# Interface mutations in a minibinder against a bacterial cofactor biosynthesis protein

The binder covered a mostly helical surface of the target, a bacterial dinitrogenase iron-molybdenum cofactor biosynthesis domain-containing protein. A leucine and several aromatic side chains formed a hydrophobic patch there, bordered by charged residues and a short loop.

Target sequence: MKIAIPIFKDRVAPHFGSSSEVLLVEIRSGSVHQEAKWDVGGQGPLEMARRLLDLGVDKIICGGIDRFYREWLINKGVSVDDNRKGKASEIIQKMLRDKKMFSPLKKGGN

Starting binder, 79 residues: SKFEKELGRPNLEDPEKNLKEMKKFLKKLAEEEKDPKLKKAYKEGLEIVEKLMEKKGSISPLELMDALNRIYRRYKAAQ

Modelled complex:
Amino acid sequence: MKIAIPIFKDRVAPHFGSSSEVLLVEIRSGSVHQEAKWDVGGQGPLEMARRLLDLGVDKIICGGIDRFYREWLINKGVSVDDNRKGKASEIIQKMLRDKKMFSPLKKGGN
Amino acid sequence: SKFEKELGRPNLEDPEKNLKEMKKFLKKLAEEEKDPKLKKAYKEGLEIVEKLMEKKGSISPLELMDALNRIYRRYKAAQ
């Protein structure tokens, strides 16, 4: 699973499309397999959305996002987790803990 | 480029105005472009804009974004 987080420094950017950097995180087997920072440029929110689609991301974790960009991304098959704030690393780790907590299989427990 | 920048920043508050401006821009680009692949892409983009502008009623921000994305994709494929 590929996750994109638009960032400013180490924190979630307050507005989708307002930053030039994105943290790309690949999750495999319930853990971070790799991560990288990408400079996607400041060509606007539709350009950011298009570039994230081209990278094959499954999920975007972001701050504020205009409802039309959110709906457009969802229509293209991307999950959008908006209105997040704080350190991107902490959001990822919390997400991974919560996924394990909601696992339907007891044998699949850690 | 200025064209790429315009494709990334839709005017969600006034889609019709955005399409009118994009129509003018694409006409100029199609006339001036020497590379046949790019020229064709601009002409296809112009057709997208003109077809959407013929729609009766208001043009939604989602329709605008889809049109700009289709124009962008043709442009990128021609580069």
């Amino acid at each position: 699973m590929k996750i994109a987080i638009p960032i400013f420094k180490d924190r979630v950017a307050p507005h989708f499309g307002s930053s030039s950097e994105v943290l790309l995180v690949e999750i495999r087997s319930g853990s971070v397999h790799q991560e990288a920072k990408w400079d996607v440029g400041g060509q606007g929110p539709l350009e950011m959305a298009r570039r994230l689609l081209d990278l094959g991301v499954d999920k975007i974790i972001c701050g504020g996002i205009d409802r039309f960009y959110r709906e457009w991304l969802i229509n293209k098959g991307v999950s959008v987790d908006d209105n997040r704030k704080g350190k991107a690393s902490e959001i990822i780790q919390k997400m991974l803990r919560d996924k394990k907590m909601f696992s339907p299989l007891k044998k699949g427990g850690n | 480029s200025k064209f790429e920048k315009e494709l990334g920043r839709p005017n969600l508050e006034d889609p019709e105005k955005n399409l009118k401006e994009m129509k003018k821009f694409l006409k100029k680009l199609a006339e001036e472009e020497k590379d046949p692949k790019l020229k064709k892409a601009y002409k296809e983009g112009l057709e997208i804009v003109e077809k959407l502008m013929e729609k009766k009623g208001s043009i939604s921000p989602l329709e605008l974004m889809d049109a700009l994305n289709r124009i962008y994709r043709r442009y990128k494929a021609a580069q």

All structures and binding effects described here were predicted by computation rather than measured. Each candidate was made from the best design so far, called the reference, and compared with it.

## The aromatic patch and its borders

The predicted effect of L12Y with D66T was much weaker binding. Binder Leu12 had rested against target Phe68 and Tyr69, while binder Asp66 had hydrogen-bonded to target Trp72 and formed a salt bridge with target Lys76. The candidate could not be placed reliably; added bulk at 12 or lost charge at 66 may have been responsible.

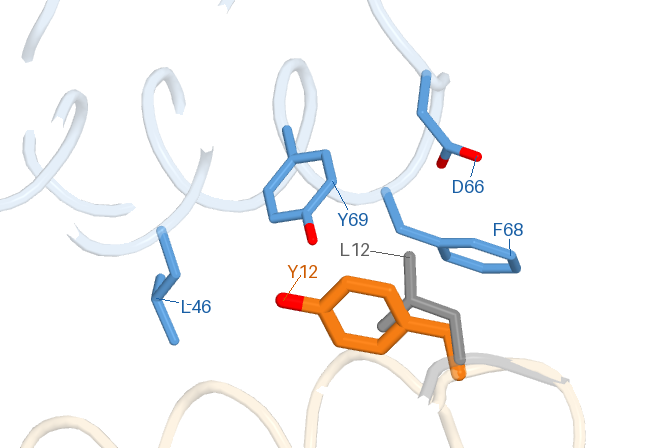
L12Y overlaid on the reference pose, with the old side chain gray, the new one orange, and target Leu46, Asp66, Phe68 and Tyr69 blue. Here and below, any dashes link polar atoms that lie close in one sampled model; some don't hold up in repeat predictions, and the text doesn't count them.

When the binder took on L7I and L12M, its predicted engagement was severely impaired. Binder Leu7 had hydrogen-bonded through its backbone to target Arg50, and no dependable binding mode remained. Both mutations kept hydrophobic character, suggesting that shape mattered at one or both sites.

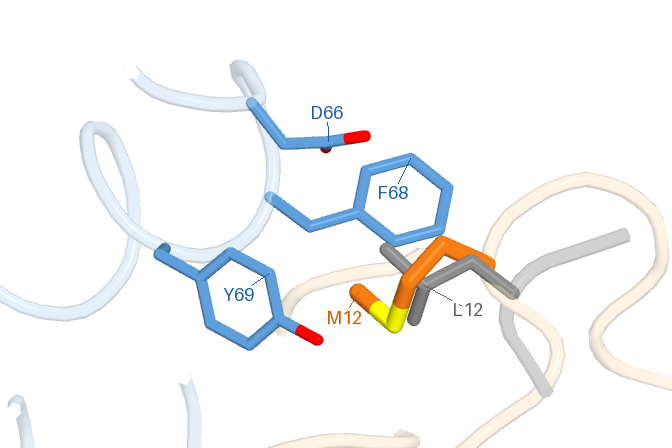
L12M beside target Asp66, Phe68 and Tyr69.

Carrying P61Y and N69I, the binder was predicted to bind worse than the reference. Binder Tyr61 kept the proline's contact with target Phe68 and added Glu71; binder Ile69 kept the asparagine's contacts with target Arg50 and Trp72 and added Leu46. However, the binder shifted, and its residues 7, 8 and 9 lost their hydrogen bonds to target Arg50, Leu46 and Gly42, which probably outweighed the added packing.

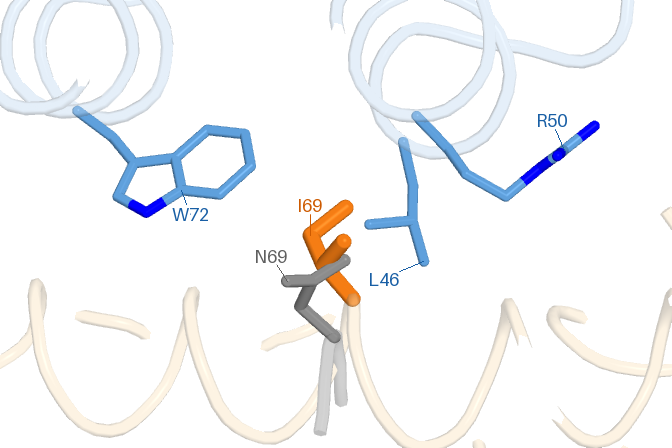
N69I with target Leu46, Arg50 and Trp72.

The expected effect of P61M with L62Y was far weaker binding, and the model settled on no clear complex. In helix 4, binder Pro61 had touched target Phe68, and binder Leu62 had lain against target Phe68, Glu71 and Trp72. The larger replacements may not have fitted there.

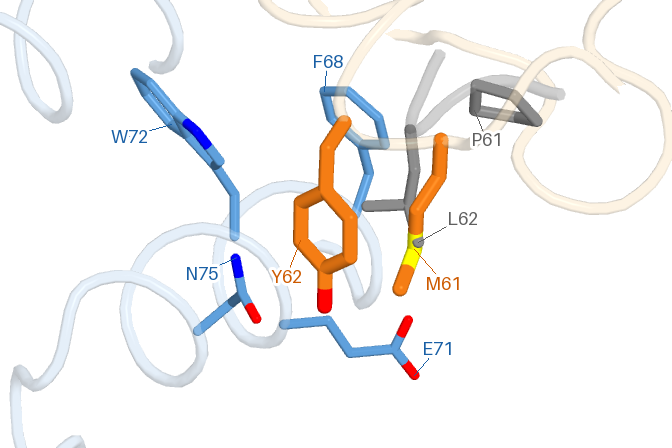
L62Y and P61M with target Phe68, Glu71, Trp72 and Asn75.

## Around target Leu46 and Arg50

With R9L and L68K, modelled engagement fell sharply and the binder's placement became uncertain. Binder Arg9 had hydrogen-bonded to the backbone of target Gly42 and leaned on Gly44, while binder Leu68 had met target Leu46. Losing a side-chain donor at 9 or bringing charge to a hydrophobic contact at 68 could each explain the result.

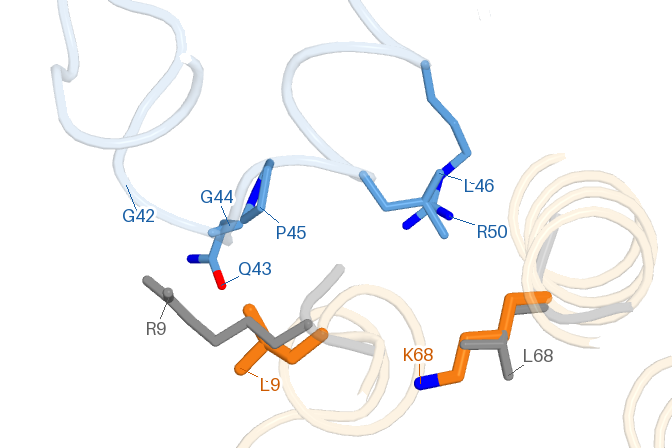
R9L and L68K overlaid on the reference pose, with target Gly42 through Leu46 and Arg50.

Carrying P10I and M65E, the binder was expected to bind far worse, with no trustworthy pose. Binder Pro10 had contacted target Leu46 and Tyr69, and binder Met65 had spanned target Leu46, Phe68, Tyr69 and Trp72. Burying a carboxylate there would probably be costly, although losing the proline may also have loosened the binder's loop.

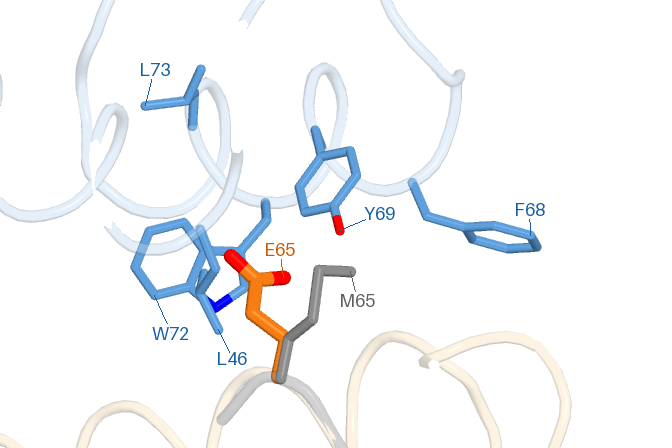
M65E overlaid on the reference pose, among target Leu46, Phe68, Tyr69, Trp72 and Leu73.

The computed effect of L7S alone was much weaker binding, without a defined interface. Serine could in principle make the same backbone hydrogen bond to target Arg50, so the leucine side chain may have served to position the end of binder helix 1.

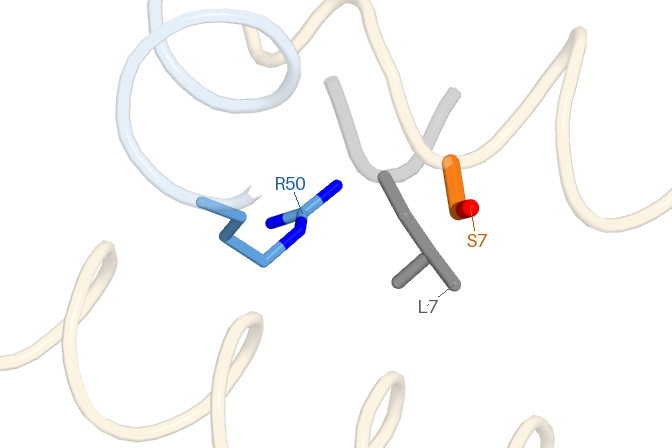
L7S overlaid on the reference pose, near target Arg50.

## Binder helix 2 and the hydrophobic face

When the binder took on N18H, its predicted engagement was preserved. Neither residue at this helix 2 position touched the target consistently, and the mutation was not retained.

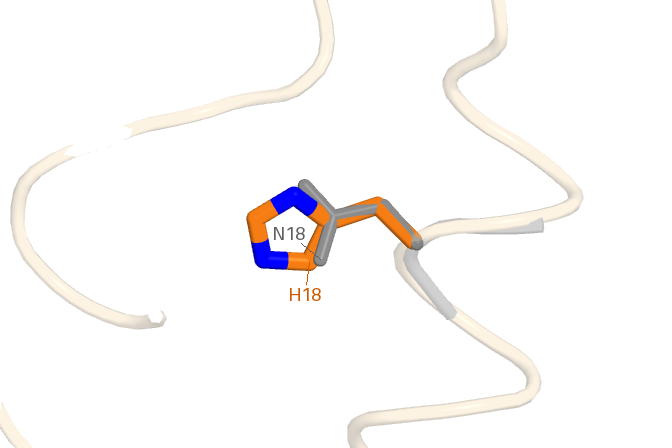
N18H, with no target residue close enough to draw.

Bearing L7A and M65L, the binder was computed to bind far worse and had no reliable placement. Leucine might not reproduce the reach of binder Met65 across the hydrophobic patch, but L7S suggested that shortening residue 7 could suffice.

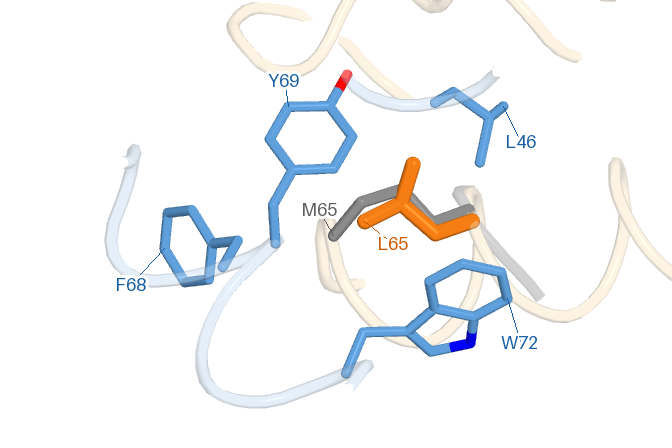
M65L with target Leu46, Phe68, Tyr69 and Trp72.

## The target loop and the Phe68 edge

The predicted effect of R9Y with P61V was a large loss of binding. The mutations replaced the arginine that reached target Gly42 and the proline beside target Phe68. The resulting complex was too uncertain to show which mattered.

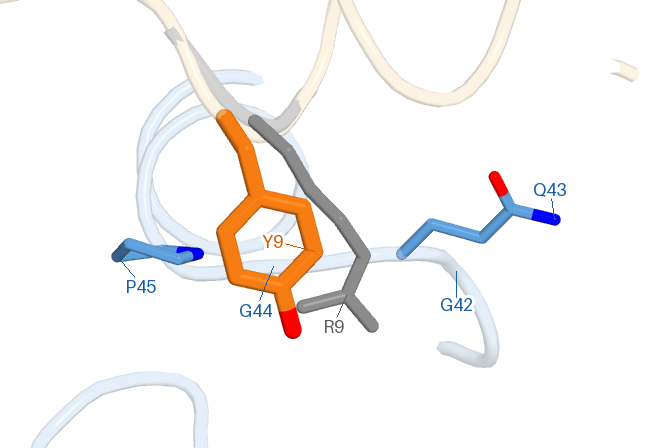
R9Y beside target Gly42, Gln43, Gly44 and Pro45.

With E4D and L62P, expected engagement was greatly impaired, and no convincing arrangement emerged. Binder Glu4 had only grazed target Gln43, whereas binder Leu62 had sat on the aromatic patch. Proline may have reduced that packing or distorted helix 4, though it was not tested alone.

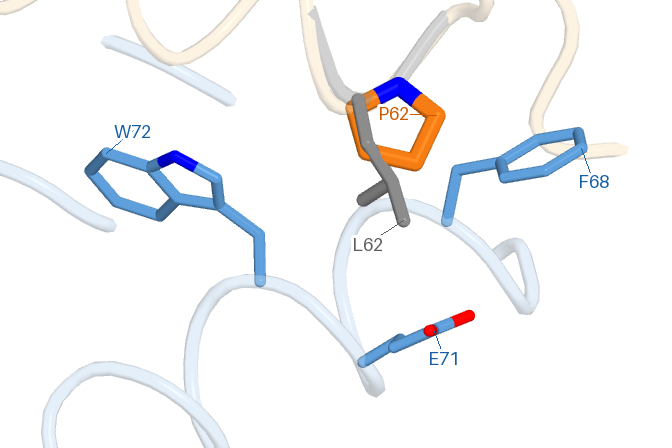
L62P overlaid on the reference pose, with target Phe68, Glu71 and Trp72.

Carrying R9N, the binder was predicted to bind better than the reference. Binder Asn9 exchanged the arginine's contacts with target Gly42 and Gly44 for a hydrogen bond to the backbone of target Gln43. A short amide may have met this loop with less loss of flexibility. This candidate became the reference.

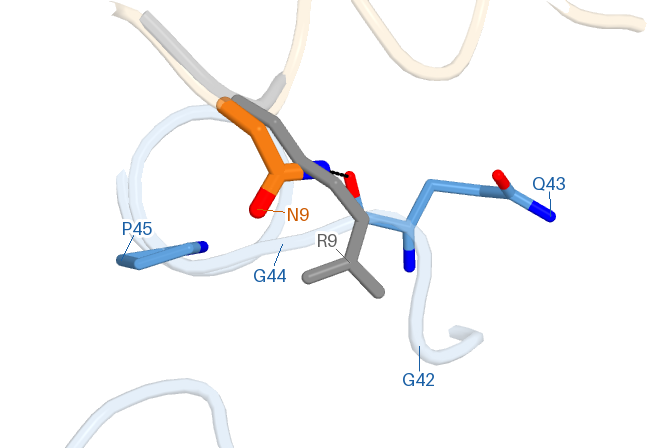
R9N beside target Gly42, Gln43, Gly44 and Pro45.

## The target helix bearing Leu46, Glu47 and Arg50

The predicted effect of L7D with L68Y was much weaker binding, with the pose unresolved. Aspartate removed the leucine side chain near target Arg50, and tyrosine may have crowded target Leu46. Either could have caused the decline.

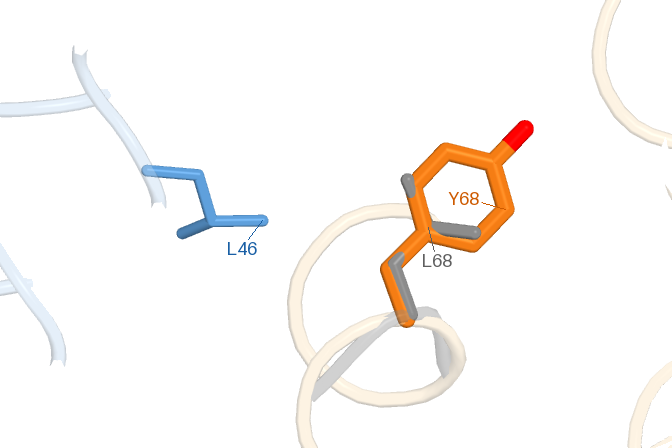
L68Y overlaid on the reference pose, beside target Leu46.

When the binder took on N69D and R70E, its predicted engagement was enhanced. Binder Asp69 lay against target Arg50 and Trp72 as asparagine had, binder residue 70 had no lasting contact before or after, and binder Tyr72 lost a contact with target Glu47. These contacts did not explain the gain, although added negative charge near target Arg50 may have helped. Both mutations joined R9N in the reference.

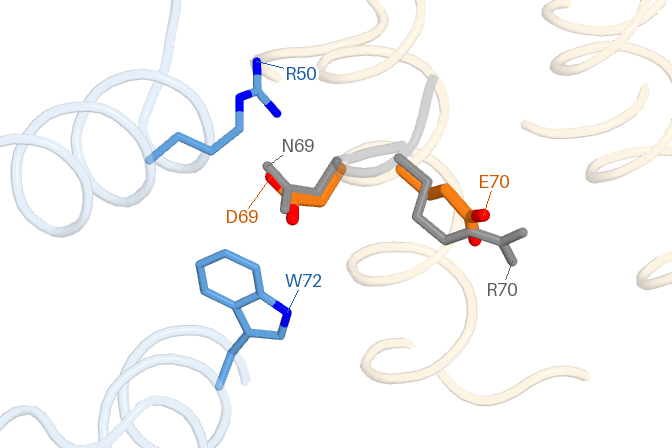
N69D and R70E with target Arg50 and Trp72.

Carrying E6L and L68V, the binder was modelled to bind better, and both mutations were carried forward. Binder residue 6 still made no regular target contact, while binder Val68 kept the contact with target Leu46. Binder Gly8 gained a backbone hydrogen bond to target Glu47, and binder Asp69 a salt bridge with target Arg50. Binder Asn9 traded its hydrogen bond to target Gln43 for packing against Pro45, while binder Pro10 and Met65 lost touch with target Tyr69 and Leu46, respectively. The smaller valine may have let the interface reseat, but its contribution was not isolated.

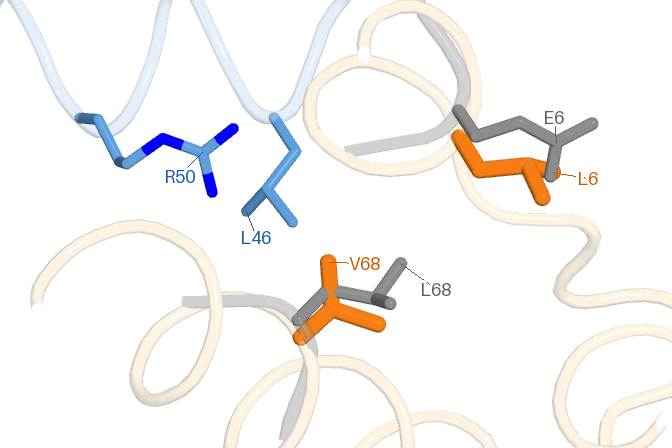
L68V and E6L with target Leu46 and Arg50.

The predicted effect of K20E was neither stronger nor weaker binding. This helix 2 position made no persistent target contact with either charge. Binder Asp69 lost its packing against target Arg50 without evident cost, and the reference was kept.

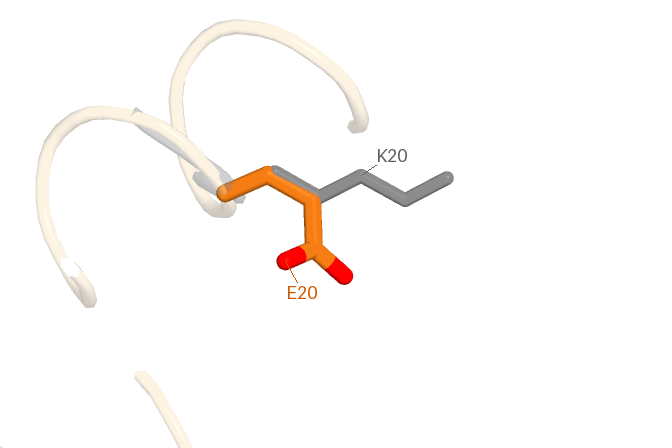
K20E, with no target residue near enough to show.

With G8M and P61V, computed engagement was severely impaired. Binder Met8 lost the glycine's backbone hydrogen bonds to target Leu46 and Glu47 and only brushed target Leu46 and Arg50. Binder Val61 still met target Phe68, but binder Leu62 and Met65 no longer did, and binder Asn9 left target Pro45. A side chain at position 8 may have held the backbones apart.

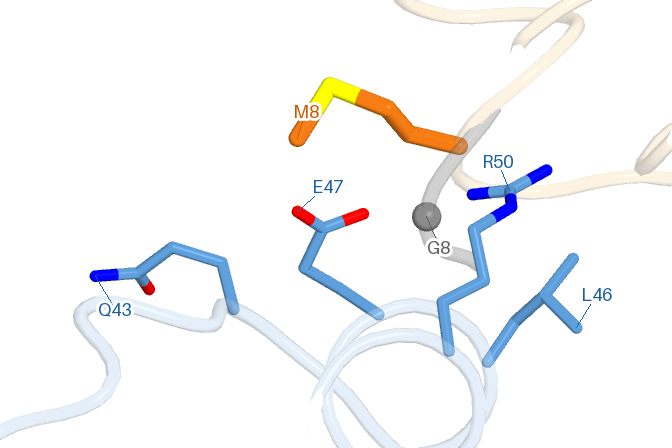
G8M with target Gln43, Leu46, Glu47 and Arg50.

Carrying G8S and V68F, the binder was predicted to bind worse than the reference. Binder Ser8 kept the backbone bond to target Leu46 and touched Gln43, but lost the bond to Glu47. Binder Phe68 only skimmed target Leu46 and Arg50. Binder Asn9 returned from target Pro45 to Gln43 and binder Met65 regained target Leu46, yet target Arg50 lost its bond to binder Leu7 and lay close to the like-charged binder Arg73. Extra bulk at either position may have unsettled the fit.

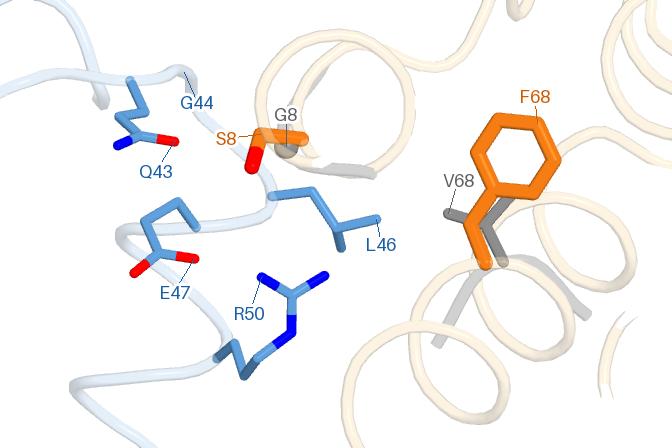
G8S and V68F with target Gln43, Gly44, Leu46, Glu47 and Arg50.

## The whole interface

The best design combined E6L, R9N, L68V, N69D and R70E. It was predicted to bind far better than the starting binder, through a confidently modelled interface.

Final sequence: SKFEKLLGNPNLEDPEKNLKEMKKFLKKLAEEEKDPKLKKAYKEGLEIVEKLMEKKGSISPLELMDAVDEIYRRYKAAQ

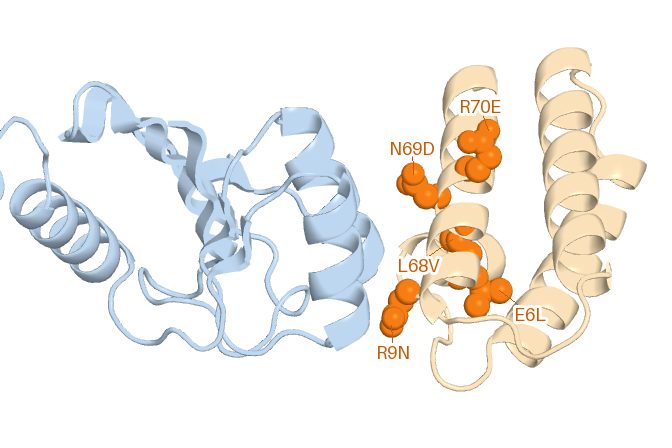
The final complex, with the target pale blue, the binder pale orange and side chains that differ from the start as orange spheres.

The predictions favored a closely fitted hydrophobic face: binder Leu12, Pro61, Leu62 and Met65 over target Phe68, Tyr69 and Trp72, with binder Pro10 and a compact Val68 on target Leu46. Around it they favored complementary charges, pairing binder Asp66, Asp69 and Arg73 with target Lys76, Arg50 and Asp54, respectively, while binder Tyr72 rested on target Arg50. Near the target loop, they preferred leucine at binder position 7, glycine at 8 for backbone hydrogen bonding, and a short, polar asparagine at 9.

Among these positions, only 7 and 9 were mutated alone, so the other preferences were less certain. On that evidence, the predictions favored avoiding a shortened residue 7, any side chain at 8, bulky residues at 61, 62 or 68, and charge within the hydrophobic face.